Engineer: The surface this binder covers on lysozyme from the clam Meretrix lusoria has a tryptophan and a tyrosine among mostly basic side chains.

The target sequence is: FAGGIVSQRCLSCICKMESGCRNVGCKMDMGSLSCGYFQIKEAYWIDCGRPGSSWKSCAASSYCASLCVQNYMKRYAKWAGCPLRCEGFAREHNGGPRGCKKGSTIGYWNRLQKISGCHGVQ

The starting design, a 91-residue minibinder, is: SERREELRAALAAFLEAEDELEDALEMLRSYLRARMALESGAPEEAGPNAEETGSPEFAEFLAIRLRRALRRHPGAEERIEEVLREHRRRQ

Co-folded model of the target and the binder:
């Protein structure tokens, strides 16, 4: 995975939560496609600076998709007032730029923590 | 029924677009507050991240989000103009 403000353990846990940490292709979610290891939407890929050659090719690469996650959290987490640890980052990934402040993302964070090795992940 | 599933999909798409617009509007408000504070020499009034939030880099991200909201939400232009009017009243 790419390095940055999101820890490698946190990236692993988000990856597992989203796809079992596999390239699962694209799935329809809330009216648009979410793709790859981190289930990234095209809008998210644009927001993270369009790494790689295309949205779907980046989402299909664990390195490129994790770089997109790093860029997204660097862009939005501080602005939103998130805790700068996995709780904040996972909820941002689930709920968008203000996800760490939305009650609807608490369930996602709780489910992520039930994954083996992910309890209390920083 | 097929019509019921189409309605559920349309509602889900609408709710996602509305949520995206609300995020973009809050980014716009944050940017304007940060710019005002930086230009007046009082960055602490805009919060701890005023220099980052008022930066050209943040403005680029804001522009991307505003353009996307304008494409996806028919009321976005009016909502953006309301934020701009409210900002002008505070000056």
């Amino acid at each position: 995975f790419a390095g940055g403000i999101v820890s490698q353990r946190c990236l692993s846990c988000i990856c597992k939560m989203e796809s079992g940490c596999r390239n699962v292709g694209c799935k329809m979610d809330m009216g648009s496609l979410s793709c790859g290891y981190f289930q990234i939407k095209e809008a998210y890929w644009i927001d993270c600076g369009r790494p790689g050659s295309s949205w779907k090719s980046c989402a299909a690469s664990s390195y490129c998709a994790s770089l997109c996650v790093q860029n997204y959290m660097k862009r939005y987490a501080k602005w939103a007032g998130c805790p700068l640890r996995c709780e904040g980052f996972a909820r941002e990934h689930n709920g968008g730029p203000r996800g760490c402040k939305k009650g609807s993302t608490i369930g996602y964070w709780n489910r992520l923590q039930k994954i083996s090795g992910c309890h209390g992940v920083q | 029924s097929e019509r019921r599933e189409e309605l559920r999909a349309a509602l889900a798409a609408f709710l996602e677009a509305e949520d995206e617009l609300e995020d973009a509007l809050e980014m716009l408000r944050s940017y304007l507050r940060a710019r005002m504070a930086l230009e007046s020499g009082a960055p602490e009034e805009a919060g701890p991240n005023a220099e980052e939030t008022g930066s050209p880099e943040f403005a680029e991200f804001l522009a991307i989000r505003l353009r996307r909201a304008l494409r996806r939400h028919p009321g976005a232009e009016e909502r953006i103009e309301e934020v701009l009017r409210e900002h002008r009243r505070r000056q």

How do they meet?

Analyst: Every structure and binding effect here is computed, and none is measured. From the binder's first helix, Glu26, Met27 and Ser30 gather around target Trp79, while Asp19 and Asp23 form salt bridges to the target's basic residues. From its third helix, Phe58 also meets target Trp79, and Arg65 and Arg68 pair with target Asp47.

Engineer: What happens with isoleucine in place of Phe61 and glutamate in place of Ile64, in the binder's third helix?

Analyst: Predicted affinity is about the same, so the starting design remains the running best. Ile61 keeps the contact with target Arg75 and adds target Tyr76. Ile64 only grazes target Ile46 and Asp47, whereas Glu64 forms a salt bridge with target Arg50. Exposed charges are already well solvated, which may explain the lack of net gain.

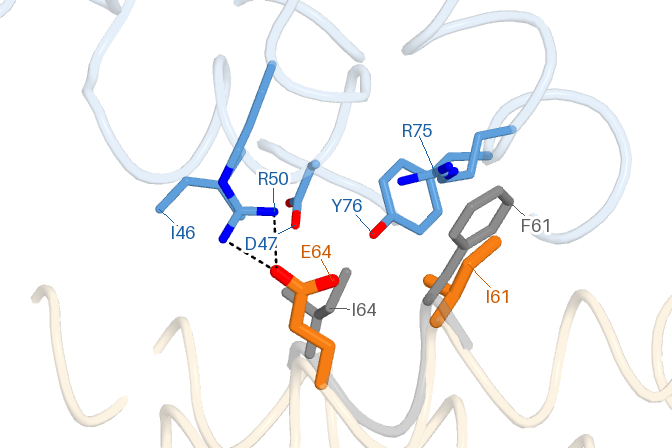
Isoleucine in place of Phe61 and glutamate in place of Ile64, with old side chains gray, new ones orange, and target residues including Arg50, Arg75 and Tyr76 blue. Each close-up shows one of several predicted models, with close polar atoms joined by dashes; the text counts only contacts that most of the models share.

Engineer: And methionine in place of Asp23 in the first helix, with tyrosine in place of Asn49 in a loop?

Analyst: Again predicted affinity hardly moves, and neither mutation is kept. Position 23 trades salt bridges with target Arg98 and Lys102 for packing against target Trp79 and Pro97. Asn49 hydrogen bonds to the target backbone at Lys78; Tyr49 does so at Arg75 and leans on target Trp79. The binder shifts, and gains and losses seem to cancel.

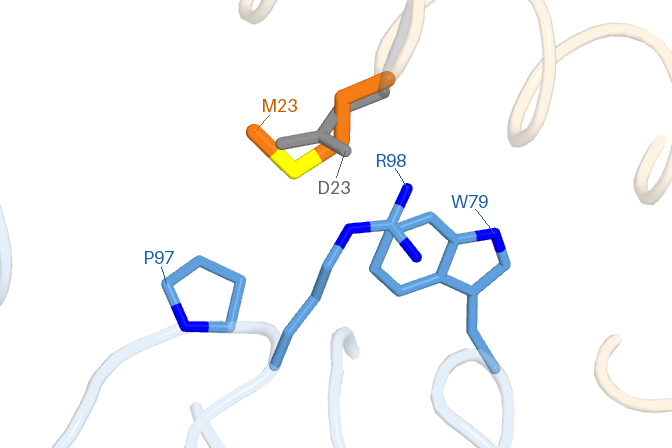
Methionine in place of Asp23, with target Trp79, Pro97 and Arg98, and the old binder overlaid on the new pose.

Engineer: What about alanine in place of Glu26, in the first helix, and leucine in place of Asn49?

Analyst: This variant is expected to bind about as well as the running best, which stays. Ala26 touches target Trp79 and Arg98 as glutamate does, suggesting that those contacts need little side chain. Leu49 rests against target Lys78 instead of hydrogen bonding to its backbone.

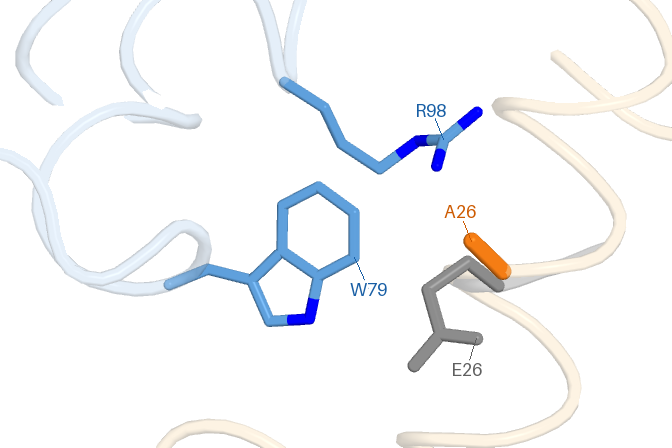
Alanine in place of Glu26, with target Trp79 and Arg98.

Engineer: Suppose leucine in place of Asn49 comes with alanine in place of Ser40, in the first helix.

Analyst: Predicted affinity is slightly higher, and both mutations enter the running best. Leu49 again replaces the hydrogen bond with packing against target Lys78, whose long carbon chain can suit a nonpolar partner. Neither residue at position 40 makes lasting contact with the target, though alanine may steady the helix. Neither mutation can take the credit alone.

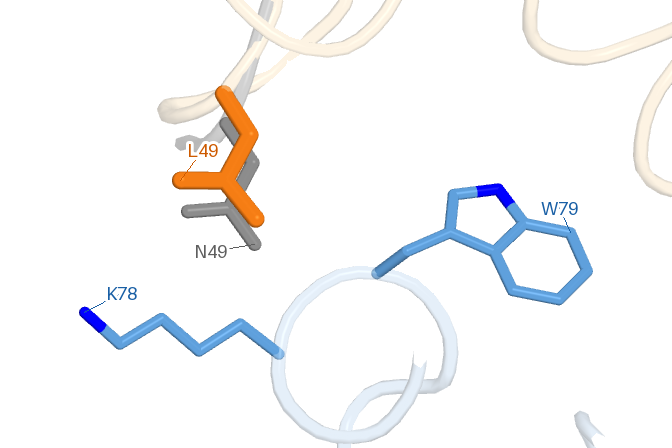
Leucine in place of Asn49, with target Lys78 and Trp79.

Engineer: How does it fare with tyrosine in place of both Asp19, in the first helix, and Arg65, in the third?

Analyst: Predicted affinity falls sharply, and the variant is dropped. In the running best, Asp19 pairs with target Lys102, while Arg65 pairs with target Asp47 and lies against target Pro97. Tyrosine cannot form either salt bridge, a plausible cause, but the variant's placement is too uncertain to describe new contacts.

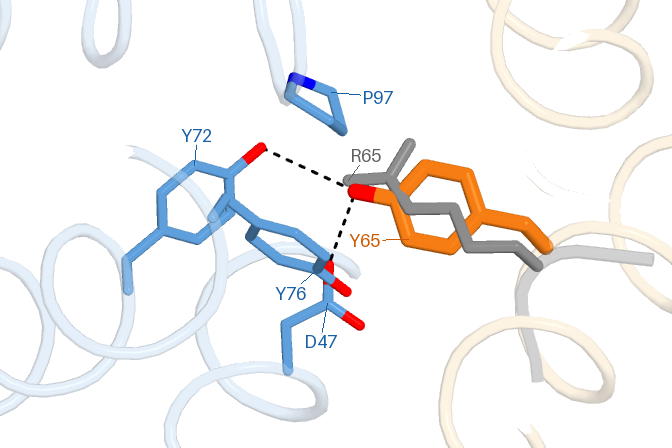
Tyrosine in place of Arg65, with target Asp47, Tyr76 and Pro97.

Engineer: What of alanine in place of Glu26 with methionine in place of Leu49?

Analyst: That is expected to be a weaker binder, so the running best stands. Ala26 keeps target Trp79 but loses target Arg98, and position 49 moves from target Lys78 to Trp79. Binder Asp23 also loses its salt bridge to target Lys102, although binder Glu57 gains one with target Arg75. The pair may disturb the fit around the tryptophan.

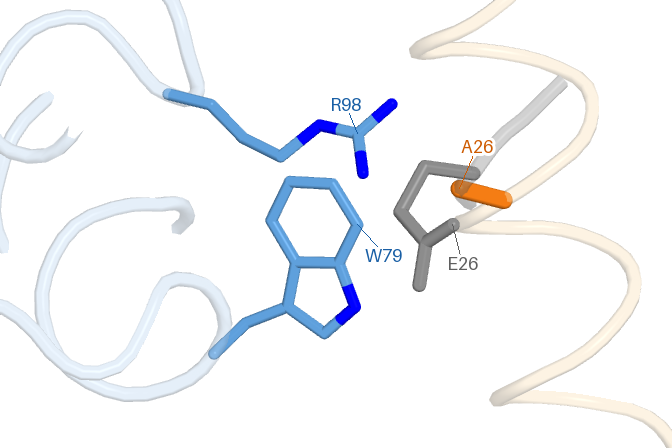
Alanine in place of Glu26, shown beside target Trp79 and Arg98.

Engineer: And phenylalanine in place of Glu26 with histidine in place of Arg65?

Analyst: Predicted affinity rises greatly, making this the running best. Phe26 keeps the contacts with target Trp79 and Arg98. Position 65 gives up target Asp47 and Pro97, and the histidine both hydrogen bonds to target Tyr76 and packs against it. Binder Glu52 also gains a salt bridge to target Lys78. A compact polar ring may suit the tyrosine, but this variant cannot separate the two mutations.

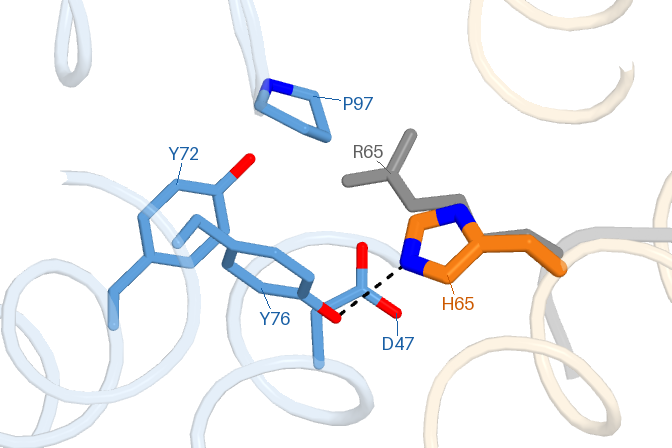
Histidine in place of Arg65, with target Asp47, Tyr76 and Pro97.

Engineer: What does arginine in place of His65 do on its own?

Analyst: Predicted affinity is far lower, so His65 stays. With arginine replacing the ring that sits against target Tyr76, the binder has no reliable placement. This isolates position 65: histidine is strongly favored, at least alongside binder Phe26, even though arginine can form a salt bridge in earlier designs.

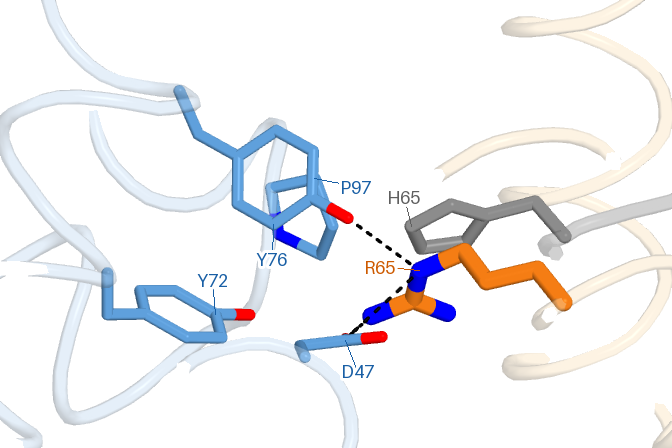
Arginine in place of His65, with target Asp47, Tyr76 and Pro97.

Engineer: How about asparagine in place of Asp23 and methionine in place of Phe26?

Analyst: The variant is expected to be a much weaker binder and is set aside. In the running best, Asp23 touches target Arg98 and pairs with target Lys102, while Phe26 lies against target Trp79 and Arg98. Where the variant sits is unclear. Losing a negative charge beside basic residues may be costly, though methionine could contribute.

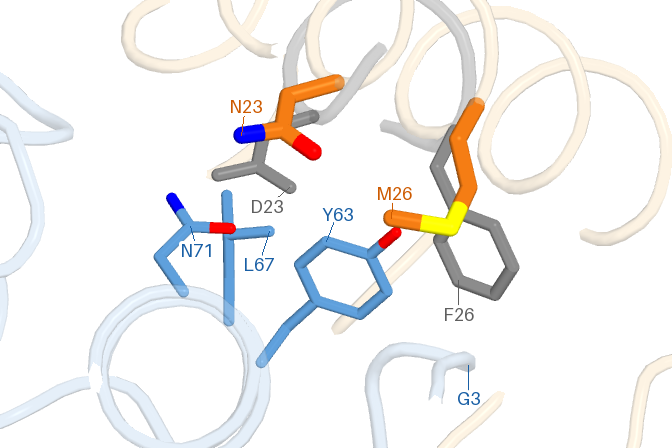
Asparagine in place of Asp23 and methionine in place of Phe26, with target Tyr63, Leu67 and Asn71, and the old binder overlaid on the new pose.

Engineer: What follows from glutamine in place of Leu49 and aspartate in place of Phe61?

Analyst: Predicted affinity falls a long way, and neither is carried forward. Gln49 still touches target Lys78 and adds hydrogen bonds to the target backbone there and at Trp79. Asp61 still touches target Arg75 and adds a salt bridge to it. However, binder Asp19 and Glu52 lose their salt bridges. The new polar contacts probably fail to repay those losses and the removal of nonpolar surface.

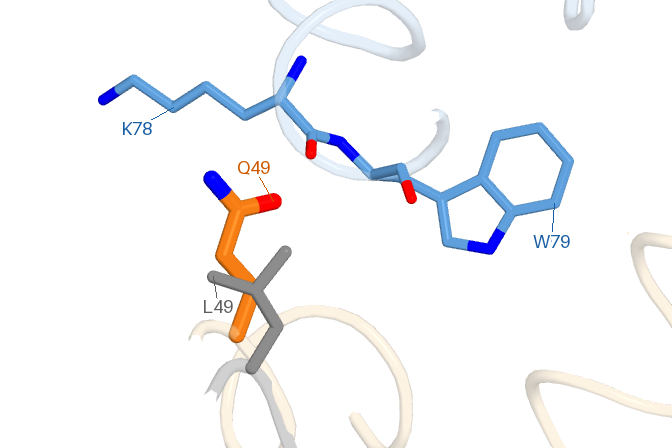
Glutamine in place of Leu49, with target Lys78 and Trp79.

Engineer: And leucine in place of Phe58, in the third helix?

Analyst: Predicted affinity is much lower, so Phe58 is retained. Its ring rests on target Trp79, whereas Leu58 only brushes target Asp47 and Arg75, with the binder in a different pose. Both side chains are hydrophobic, so the ring's size or flat shape appears to help seat the binder.

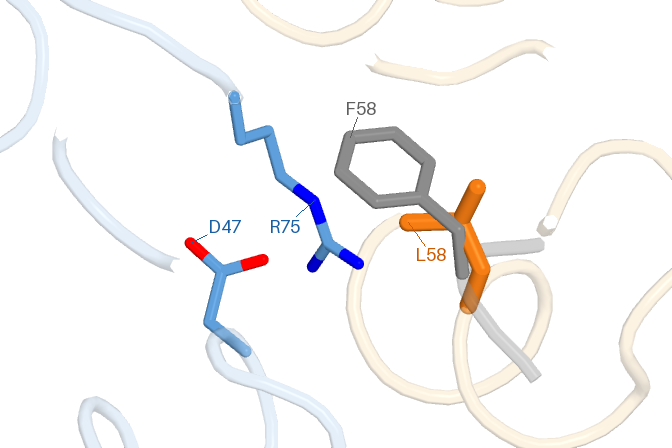
Leucine in place of Phe58, with target Asp47 and Arg75, and the old binder overlaid on the new pose.

Engineer: What about alanine in place of Phe26?

Analyst: This is expected to be a stronger binder, and it becomes the running best. Ala26 still contacts target Trp79 and Arg98. Binder Glu22 gains a backbone hydrogen bond with that arginine, while binder Asp23 stops packing against it. A small, helix-favoring residue may let the helix settle better. The ring is evidently dispensable, although earlier variants do not show alanine beating glutamate.

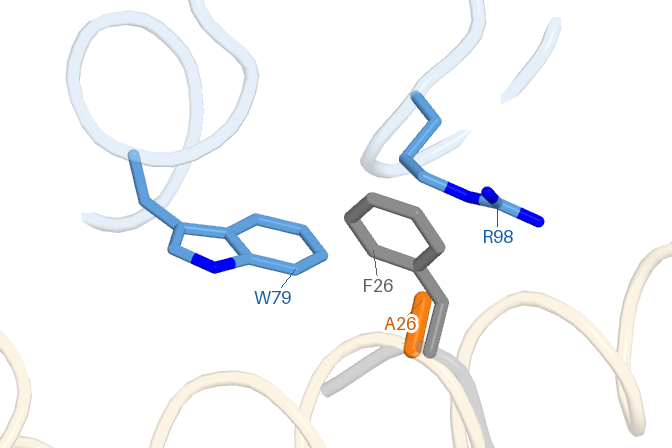
Alanine in place of Phe26, with target Trp79 and Arg98.

Engineer: Suppose it has leucine in place of Ala12, in the first helix, and asparagine in place of His65.

Analyst: Predicted affinity falls steeply, leaving the running best unchanged. Leu12 touches target Met30, as alanine does. Asn65 keeps the hydrogen bond to target Tyr76 but loses the packing, and binder Arg68 loses its hold on target Ala43. A hydrogen bond alone may be insufficient at position 65, though the bulkier Leu12 could share the blame.

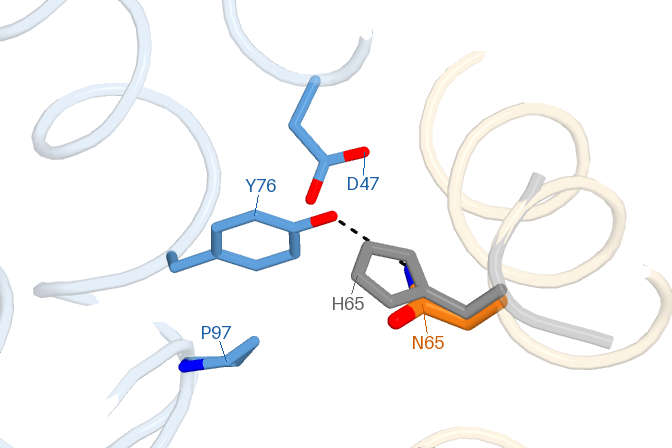
Asparagine in place of His65, with target Asp47, Tyr76 and Pro97.

Engineer: And threonine in place of Asp23 with isoleucine in place of Ser30, both in the first helix?

Analyst: Predicted affinity is far lower, and neither mutation is kept. Asp23 forms salt bridges with target Arg98 and Lys102, and Ser30 nestles against target Trp79 with a hydrogen bond. Threonine lacks the charge, isoleucine lacks the hydroxyl, and both branch close to the backbone. Any of these could matter, but there is no trustworthy pose to judge from.

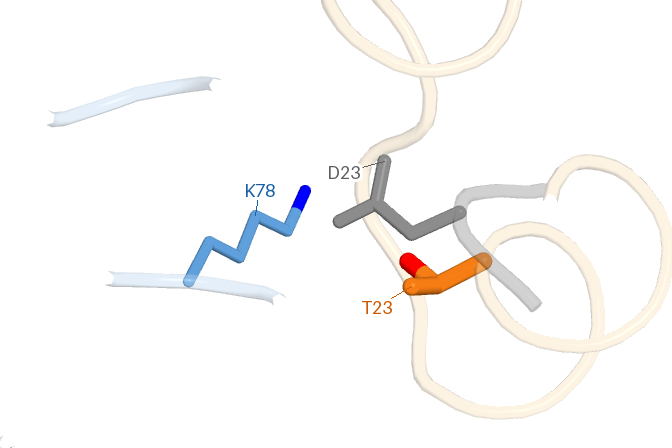
Threonine in place of Asp23, with target Lys78, and the old binder overlaid on the new pose.

Engineer: Which design is best overall?

Analyst: The one with alanine in place of both Glu26 and Ser40, leucine in place of Asn49 and histidine in place of Arg65. Its predicted affinity is far higher than the starting design's, and its interface is modelled with confidence.

Its sequence is: SERREELRAALAAFLEAEDELEDALAMLRSYLRARMALEAGAPEEAGPLAEETGSPEFAEFLAIHLRRALRRHPGAEERIEEVLREHRRRQ

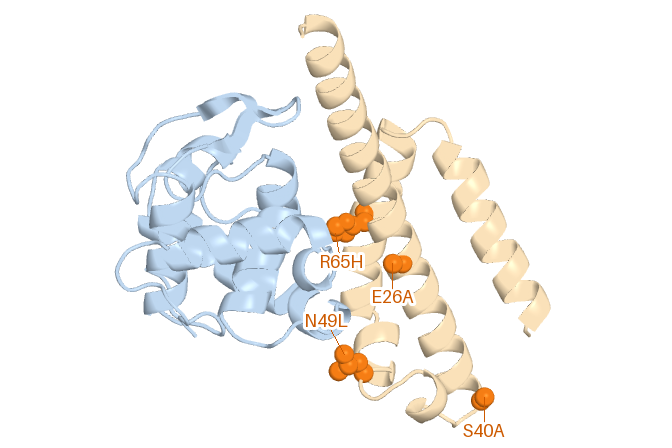
The whole final complex, with the target pale blue, the binder pale orange, and side chains that differ from the start as orange spheres.

Engineer: So what does this target want from a binder?

Analyst: The predictions favor rings against its aromatic residues: binder Phe58 on target Trp79, and binder His65 packing and hydrogen bonding with target Tyr76. They also prefer alanine to phenylalanine at binder position 26. Single mutations support these choices.

Less directly, they favor acidic residues at binder positions 19 and 23, facing the target's Arg98 and Lys102 patch, a small hydrogen-bonding residue at 30, and nonpolar side chains at 49 and 61 against target Lys78 and Arg75. They argue against removing those acidic charges, replacing the rings at 58 and 65, or making 49 and 61 polar together for the sake of extra hydrogen bonds and salt bridges.